# Fitting a minibinder to a hemerythrin-like protein

How does a small protein grip a helical surface where charged side chains lie among greasy ones? It has to cover hydrophobic patches without leaving buried charges unpaired. Here the surface belongs to a hemerythrin-like domain-containing protein from Eubacteriales, and the binder is a 63-residue helical minibinder.

Target sequence: MGNISNLKRQHIEIRELVNFISNLINKNNIENDASEIAKNINILSGKVKIHLDSEDKFLYPGLLKEGNEKIKNIASTYINEMGNIALVFNDYKNRFNTKTKILSDIDGFKKETYEVFKVLLNRLEKEDKELYPLILV

Starting binder: SNEAYKKALYAYYKYRAGRLIIFGASEEEIQALYKEMRKADPKIGKKVEKKAEAFRKKRRAAQ

Predicted structure:
Amino acid sequence: MGNISNLKRQHIEIRELVNFISNLINKNNIENDASEIAKNINILSGKVKIHLDSEDKFLYPGLLKEGNEKIKNIASTYINEMGNIALVFNDYKNRFNTKTKILSDIDGFKKETYEVFKVLLNRLEKEDKELYPLILV
Amino acid sequence: SNEAYKKALYAYYKYRAGRLIIFGASEEEIQALYKEMRKADPKIGKKVEKKAEAFRKKRRAAQ
């Protein structure tokens, strides 16, 4: 459970769901798809929460105890940045997690989804390419 | 160094507390974390608890 391969598997699951939701939005049939989109936003929120829990339990304690000073400082930076992503994503989810909320502001929904998903995907890529390799070394 | 460790520990617990609050963790979960934090480092634990409780109150007022 605490190894990097499990964290990377969770990244794949999150990316797949992000792509699925993005494809639904790109069909430009939101009036009919809003219920399904909202359901999948809630599922995505659960997967993001599980992923952050996994990092709390299995990634950061090792970095704090065994990492050198440079690794500890990098971990601190990533930790602070992740907290901001959690807040932004949770506020987004609460704003658009029902059909009614999505339909009340379709243009805002599209814009915020693009921005939030971009931030989330960029963070997953940084973890895969920059953070996780520091643990293996 | 001890300074880098304490900085990282502060960031780690601040993040964990904030995340539990953002995602609506139970009072029991939050208090369990506060207890863990105080046990790990009493000064850092109290500092984080104070900030986390201020954050909780702010989010309740905004709801």

Every structure and every shift in binding below is computed, not measured. Each design edits the baseline, the best binder so far, and is compared with it. Target residues are marked as such; all others are the binder's.

## The charged end and the outlying positions

Problem 1. Explain whether editing arginine 60 to lysine gains or loses affinity.

Solution. Neither; predicted affinity is about the same, and the baseline stands. Both residues, on helix 3, lack a lasting target contact.

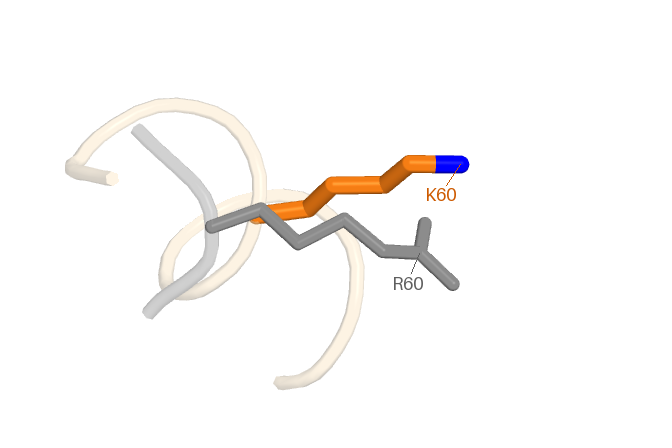
Arginine 60 to lysine, with no target residue nearby; close-ups show old side chains gray, new ones orange and target residues blue. The close-ups each come from a single predicted structure, whose polar contacts are dashed; the discussion ignores those that don't recur across predictions.

Problem 2. What happens to binding with arginine 19 to lysine?

Solution. Predicted binding improves, and this design becomes the baseline. On helix 1, Lys19 keeps the salt bridges to target Asp53 and Asp56 and still rests against target Leu52, though it stops packing against target Asp53. Its compact charged tip may suit this acidic spot better than arginine's broad one.

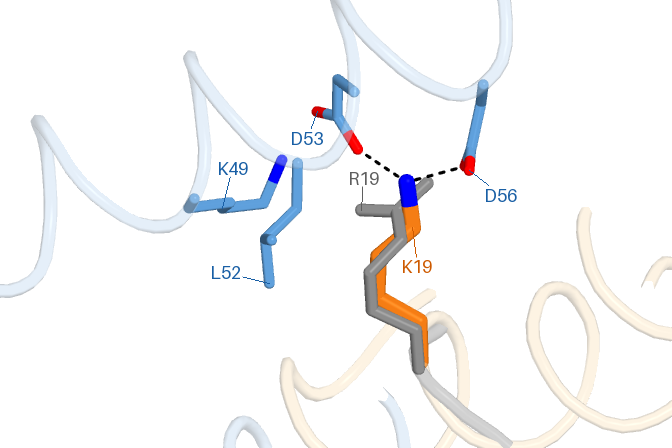
Arginine 19 to lysine, with target Leu52, Asp53 and Asp56.

Problem 3. Would skipping lysine 19 to arginine plus tyrosine 34 to leucine mean missing a better binder?

Solution. No, predicted binding declines sharply, and the binder cannot be placed reliably. Arg19 undoes the previous gain, but the size of the fall suggests Leu34 also matters. Tyr34, on helix 2, has no steady hold on the target and may support the fold.

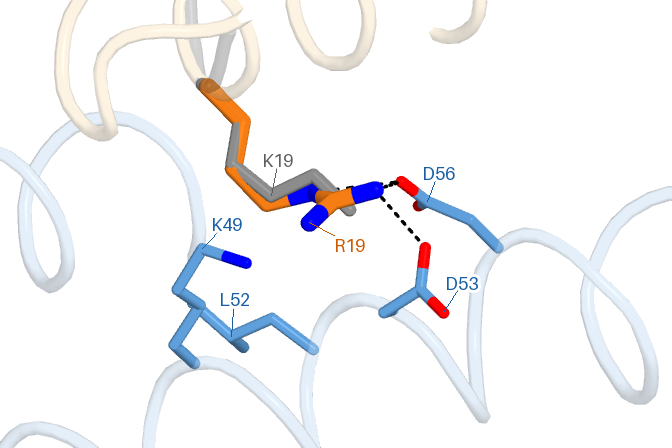
Lysine 19 to arginine, with target Leu52, Asp53 and Asp56.

Problem 4. Which direction does binding move with phenylalanine 23 to asparagine and arginine 38 to glutamate?

Solution. Upward, in the prediction, and both edits join the baseline. Asn23 still touches target Lys49 but leaves target Asn90, which also loses its hydrogen bond with the Ile22 backbone. Leu9 now reaches target Leu64, while position 38 stays outside the interface. A small polar residue may suit position 23, but neither edit is tested alone.

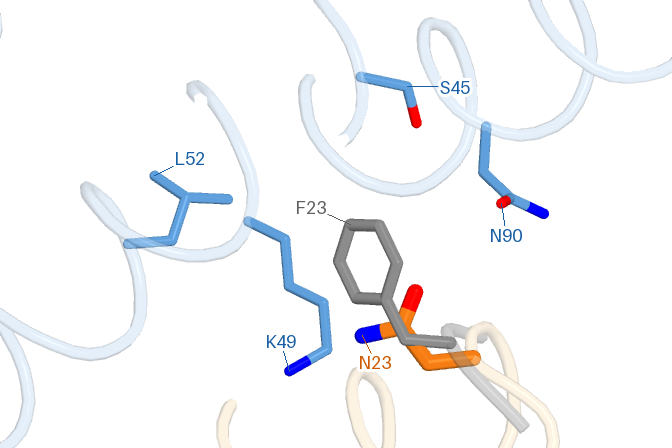
Phenylalanine 23 to asparagine, with target Lys49 and Asn90.

Problem 5. If we introduce glutamate 3 to lysine and methionine 37 to alanine, should the binder improve?

Solution. Yes, improvement is expected, and both edits enter the baseline. Neither position 3 on helix 1 nor position 37 on helix 2 steadily touches the target, before or after, so contacts do not explain the gain.

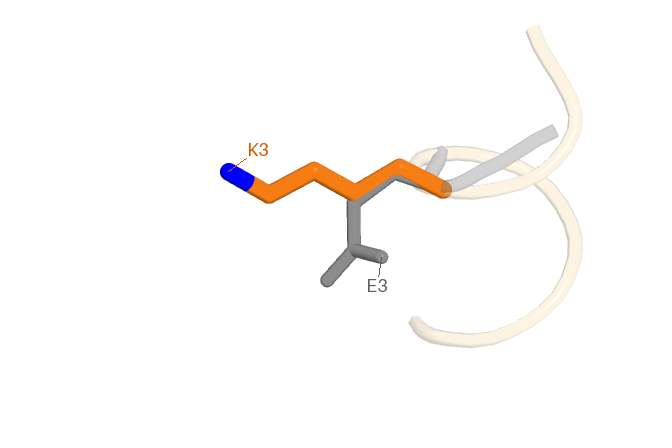
Glutamate 3 to lysine, with no target residue close enough to draw.

## The binding face of helix 1

Problem 6. True or false: alanine 8 to tyrosine with lysine 19 to arginine weakens the binder.

Solution. True, it is predicted to be far weaker, so the baseline stays. Ala8 sits against target Leu64, whereas Tyr8 also spreads across target Tyr60, Leu63, Lys72, Ala75 and Ile79. Tyr12 loses target Leu64, suggesting that the new ring crowds it. Arg19 also gives up lysine's hydrogen bond to the target Leu52 backbone.

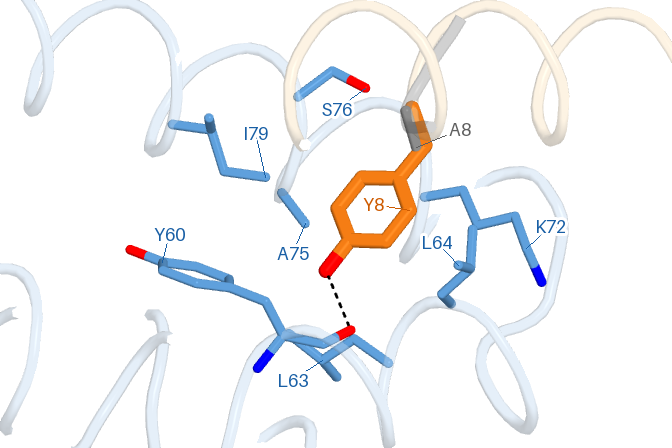
Alanine 8 to tyrosine, with target Tyr60, Leu64 and Ile79.

Problem 7. Explain whether alanine 4 to valine with tyrosine 12 to leucine gains or loses affinity.

Solution. It loses much predicted affinity. Tyr12 lies against target Tyr60 and Leu64 and hydrogen-bonds to the target Asp56 backbone. Leu12, lacking ring and hydroxyl, meets only target Ile79. That loss is a plausible cause, although Val4, which adds target Asn73 to its contacts, may contribute.

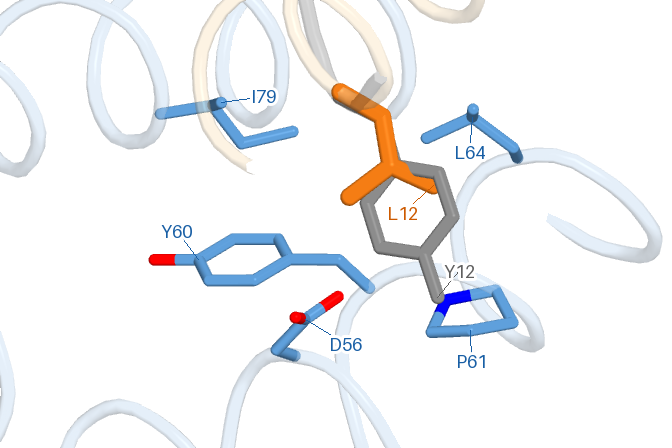
Tyrosine 12 to leucine, with target Asp56, Tyr60, Leu64 and Ile79.

Problem 8. What happens to binding with leucine 9 to phenylalanine and arginine 16 to lysine?

Solution. Predicted binding deteriorates badly. In the baseline, Leu9 grazes target Leu64 and Arg16 leans on target Asp56. The edited complex is too uncertain to show what replaces these contacts.

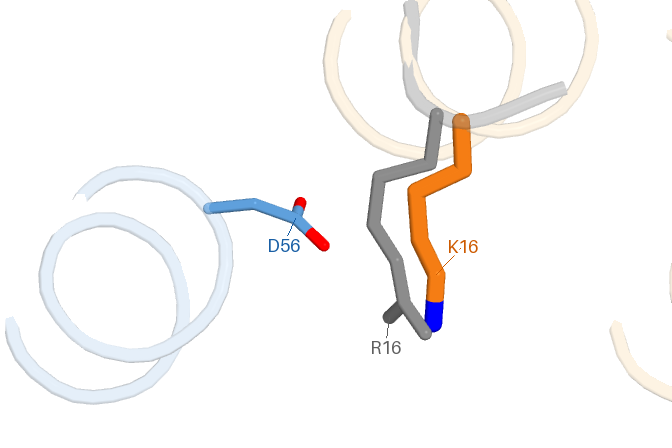
Arginine 16 to lysine, with target Asp56.

Problem 9. Would leaving out asparagine 23 to phenylalanine plus glutamate 29 to lysine mean missing a better binder?

Solution. No, predicted binding declines. Phe23 regains target Asn90 and the Ile22 backbone hydrogen bond returns, while position 29 remains off the interface. This agrees with design 4 in favoring asparagine, though a second edit again clouds the comparison.

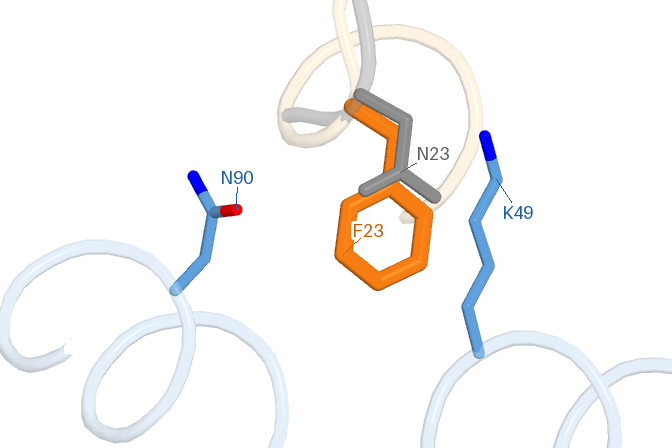
Asparagine 23 to phenylalanine, with target Lys49 and Asn90.

Problem 10. Which way does binding move with alanine 8 to tyrosine and tyrosine 12 to glutamine?

Solution. Steeply downward, by prediction, with no dependable bound structure. Ala8 and Tyr12, a helical turn apart, both touch target Leu64 in the baseline. A ring at position 8 apparently cannot replace the one at 12.

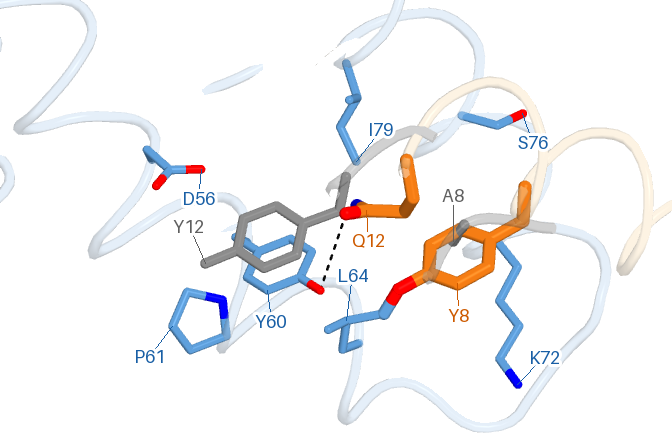
Alanine 8 to tyrosine and tyrosine 12 to glutamine, with target Asp56, Tyr60 and Leu64.

Problem 11. If we introduce alanine 8 to leucine and lysine 19 to arginine, should binding improve?

Solution. No, expect a decline. Leu8 adds contacts with target Leu63, Lys72 and Ala75. Arg19 keeps its salt bridges and reaches target Ala86, but loses the hydrogen bond to target Leu52. Arginine alone already ranks below lysine, so leucine's share is unclear.

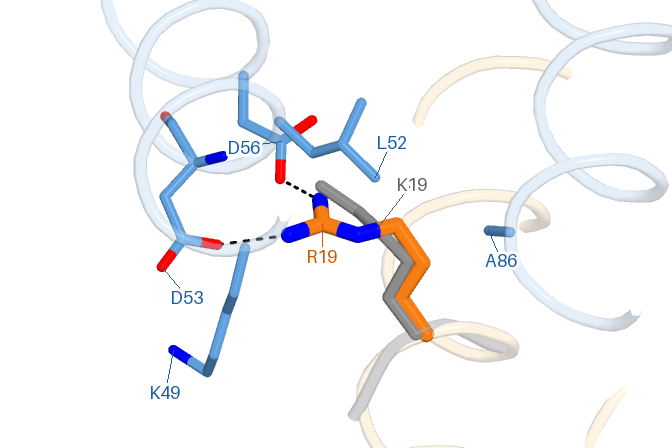
Lysine 19 to arginine, with target Leu52, Asp53, Asp56 and Ala86.

Problem 12. True or false: alanine 8 to phenylalanine with leucine 9 to tryptophan weakens the binder.

Solution. True, modelled binding is much weaker. Phe8 covers the same target residues as Tyr8, and Trp9 settles on target Leu64, which Tyr12 again loses. Either new ring could be displacing the existing packing.

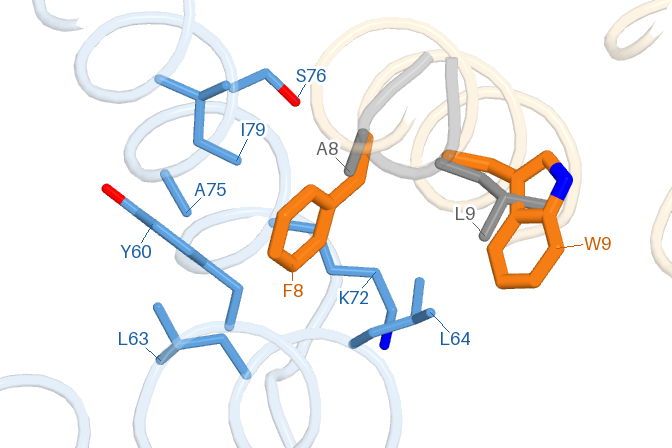
Alanine 8 to phenylalanine and leucine 9 to tryptophan, with target Tyr60, Leu63 and Leu64.

Problem 13. Explain whether tyrosine 5 to phenylalanine with asparagine 23 to glutamine gains or loses affinity.

Solution. It loses predicted affinity by a wide margin. Phe5 still meets target Leu64 and Lys72, and Gln23 still meets target Lys49, so the contacts leave this result unexplained.

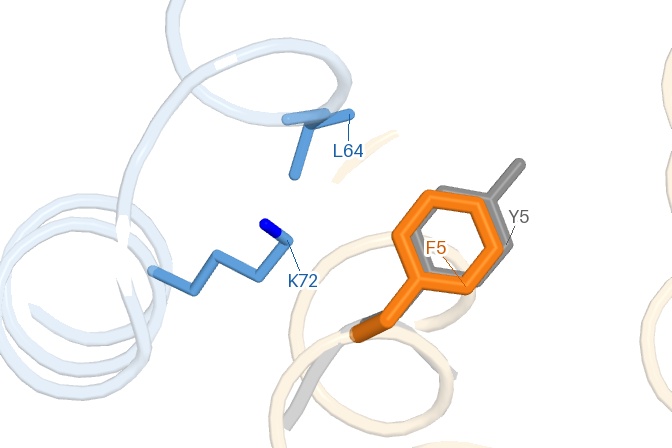
Tyrosine 5 to phenylalanine, with target Leu64 and Lys72.

Problem 14. What happens to binding with alanine 8 to tyrosine and lysine 39 to glutamate?

Solution. It is predicted to deteriorate greatly. Tyr8 gains a hydrogen bond to the target Tyr60 backbone, but Tyr12 once more parts from target Leu64. Position 39 makes no lasting contact either way, so crowding at position 8 is the likelier cause.

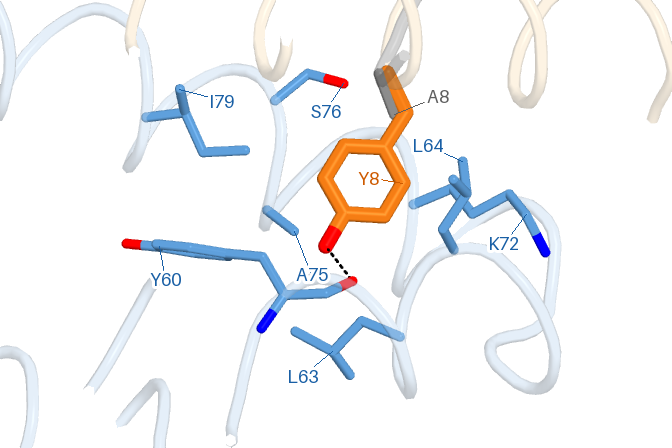
Alanine 8 to tyrosine, with target Tyr60, Leu63 and Leu64.

Problem 15. Would passing over alanine 8 to isoleucine mean missing a better binder?

Solution. No, predicted binding falls sharply, and here position 8 alone is responsible. Ile8 extends to target Leu63, Lys72 and Ile79 but loses alanine's backbone hydrogen bond to target Ser76, while Tyr5 loses target Lys72. The branched side chain probably keeps the helix from seating closely.

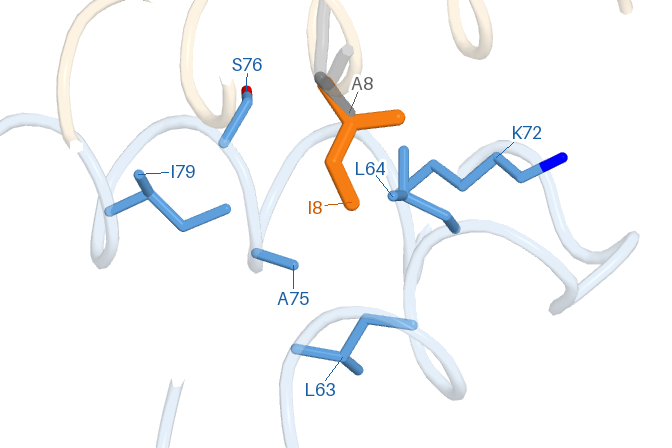
Alanine 8 to isoleucine, with target Leu64, Lys72 and Ser76.

## From the middle of helix 1 to the helix 3 flank

Problem 16. Which direction does binding move with alanine 11 to serine and arginine 59 to glutamate?

Solution. Nowhere; predicted binding stays about flat, and the baseline is kept. Ser11 retains target Ile79 and adds hydrogen bonds to target Ser76 and Asn80. Meanwhile Ala8 loses its bond to target Ser76, and position 59 its salt bridge to target Asp91. Gains and losses may cancel, or each may be minor.

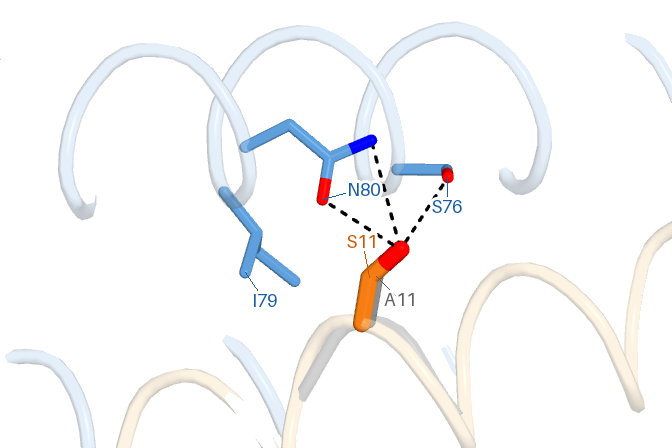
Alanine 11 to serine, with target Ser76, Ile79 and Asn80.

Problem 17. If we introduce lysine 19 to isoleucine, should the binder improve?

Solution. No, expect a large decline, with no trustworthy placement of the binder. Isoleucine cannot form lysine's salt bridges to target Asp53 and Asp56, and probably leaves those charges unpaired beside a greasy group.

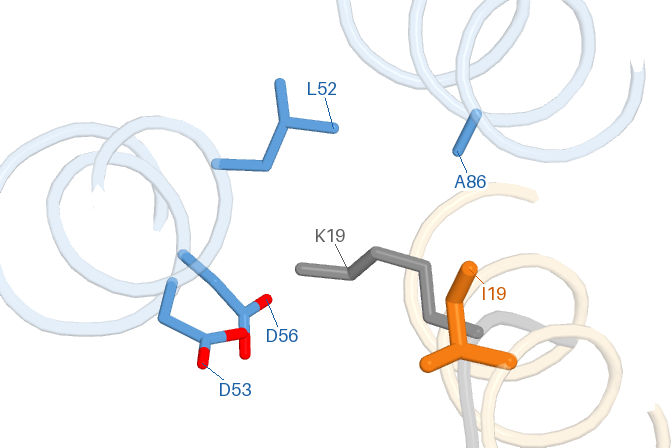
Lysine 19 to isoleucine, with target Leu52, Asp53 and Asp56.

Problem 18. True or false: tyrosine 12 to leucine with tyrosine 15 to isoleucine weakens the binder.

Solution. True, computed binding is far weaker. Leu12 only brushes the surface and loses the hydrogen bond to target Asp56. Ile15 keeps target Ile79 and Gly83 but misses target Met82. New hydrogen bonds from Lys14 and Arg16 apparently cannot make up for the missing rings.

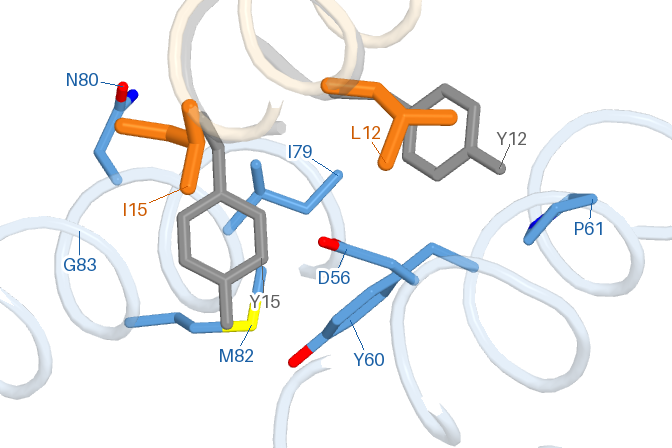
Tyrosine 12 to leucine and tyrosine 15 to isoleucine, with target Asp56, Ile79 and Met82.

Problem 19. Explain whether isoleucine 22 to leucine with arginine 59 to methionine gains or loses affinity.

Solution. Neither; predicted affinity is roughly conserved, and the baseline stands. Leu22 covers target Leu87 and Asn90 as isoleucine does. Met59 forfeits the salt bridge to target Asp91, which again appears dispensable.

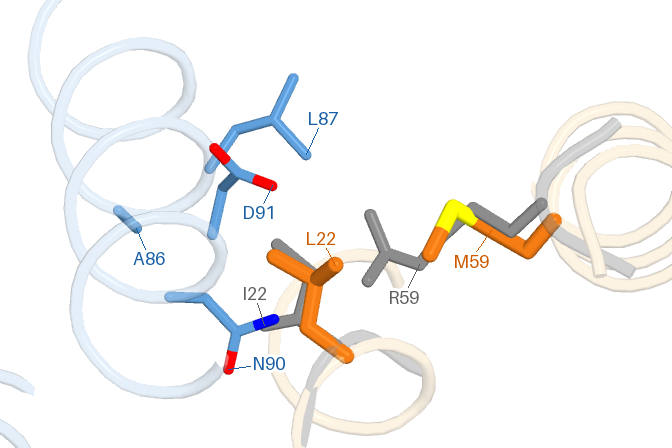
Isoleucine 22 to leucine and arginine 59 to methionine, with target Leu87, Asn90 and Asp91.

## The whole interface

Design 5 is the best overall, predicted to bind far better than the start. It carries glutamate 3 to lysine, arginine 19 to lysine, phenylalanine 23 to asparagine, methionine 37 to alanine and arginine 38 to glutamate.

Final binder: SNKAYKKALYAYYKYRAGKLIINGASEEEIQALYKEAEKADPKIGKKVEKKAEAFRKKRRAAQ

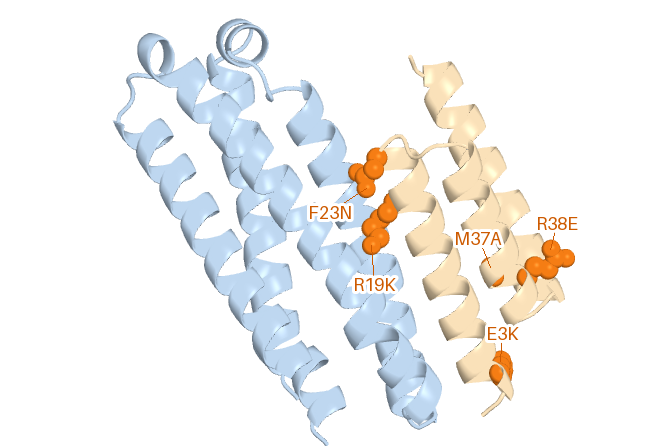
The final complex, with the target pale blue, the binder pale orange and side chains that differ from the start as orange spheres.

The predictions favor an interface carried by helix 1. Single edits give the clearest support to lysine at 19, facing target Asp53 and Asp56, and a small alanine at 8, against target Leu64. Paired edits suggest keeping tyrosines at 12 and 15 over the target's hydrophobic patch and asparagine at 23 beside target Lys49. More tentatively, they favor retaining Tyr5, Leu9 and Arg16.

There appears to be room for serine at 11, leucine at 22 and a change of charge at 59. The predictions disfavor bulk at 8, arginine or a hydrophobic residue at 19, and loss of the tyrosine at 12, even when such designs make new contacts.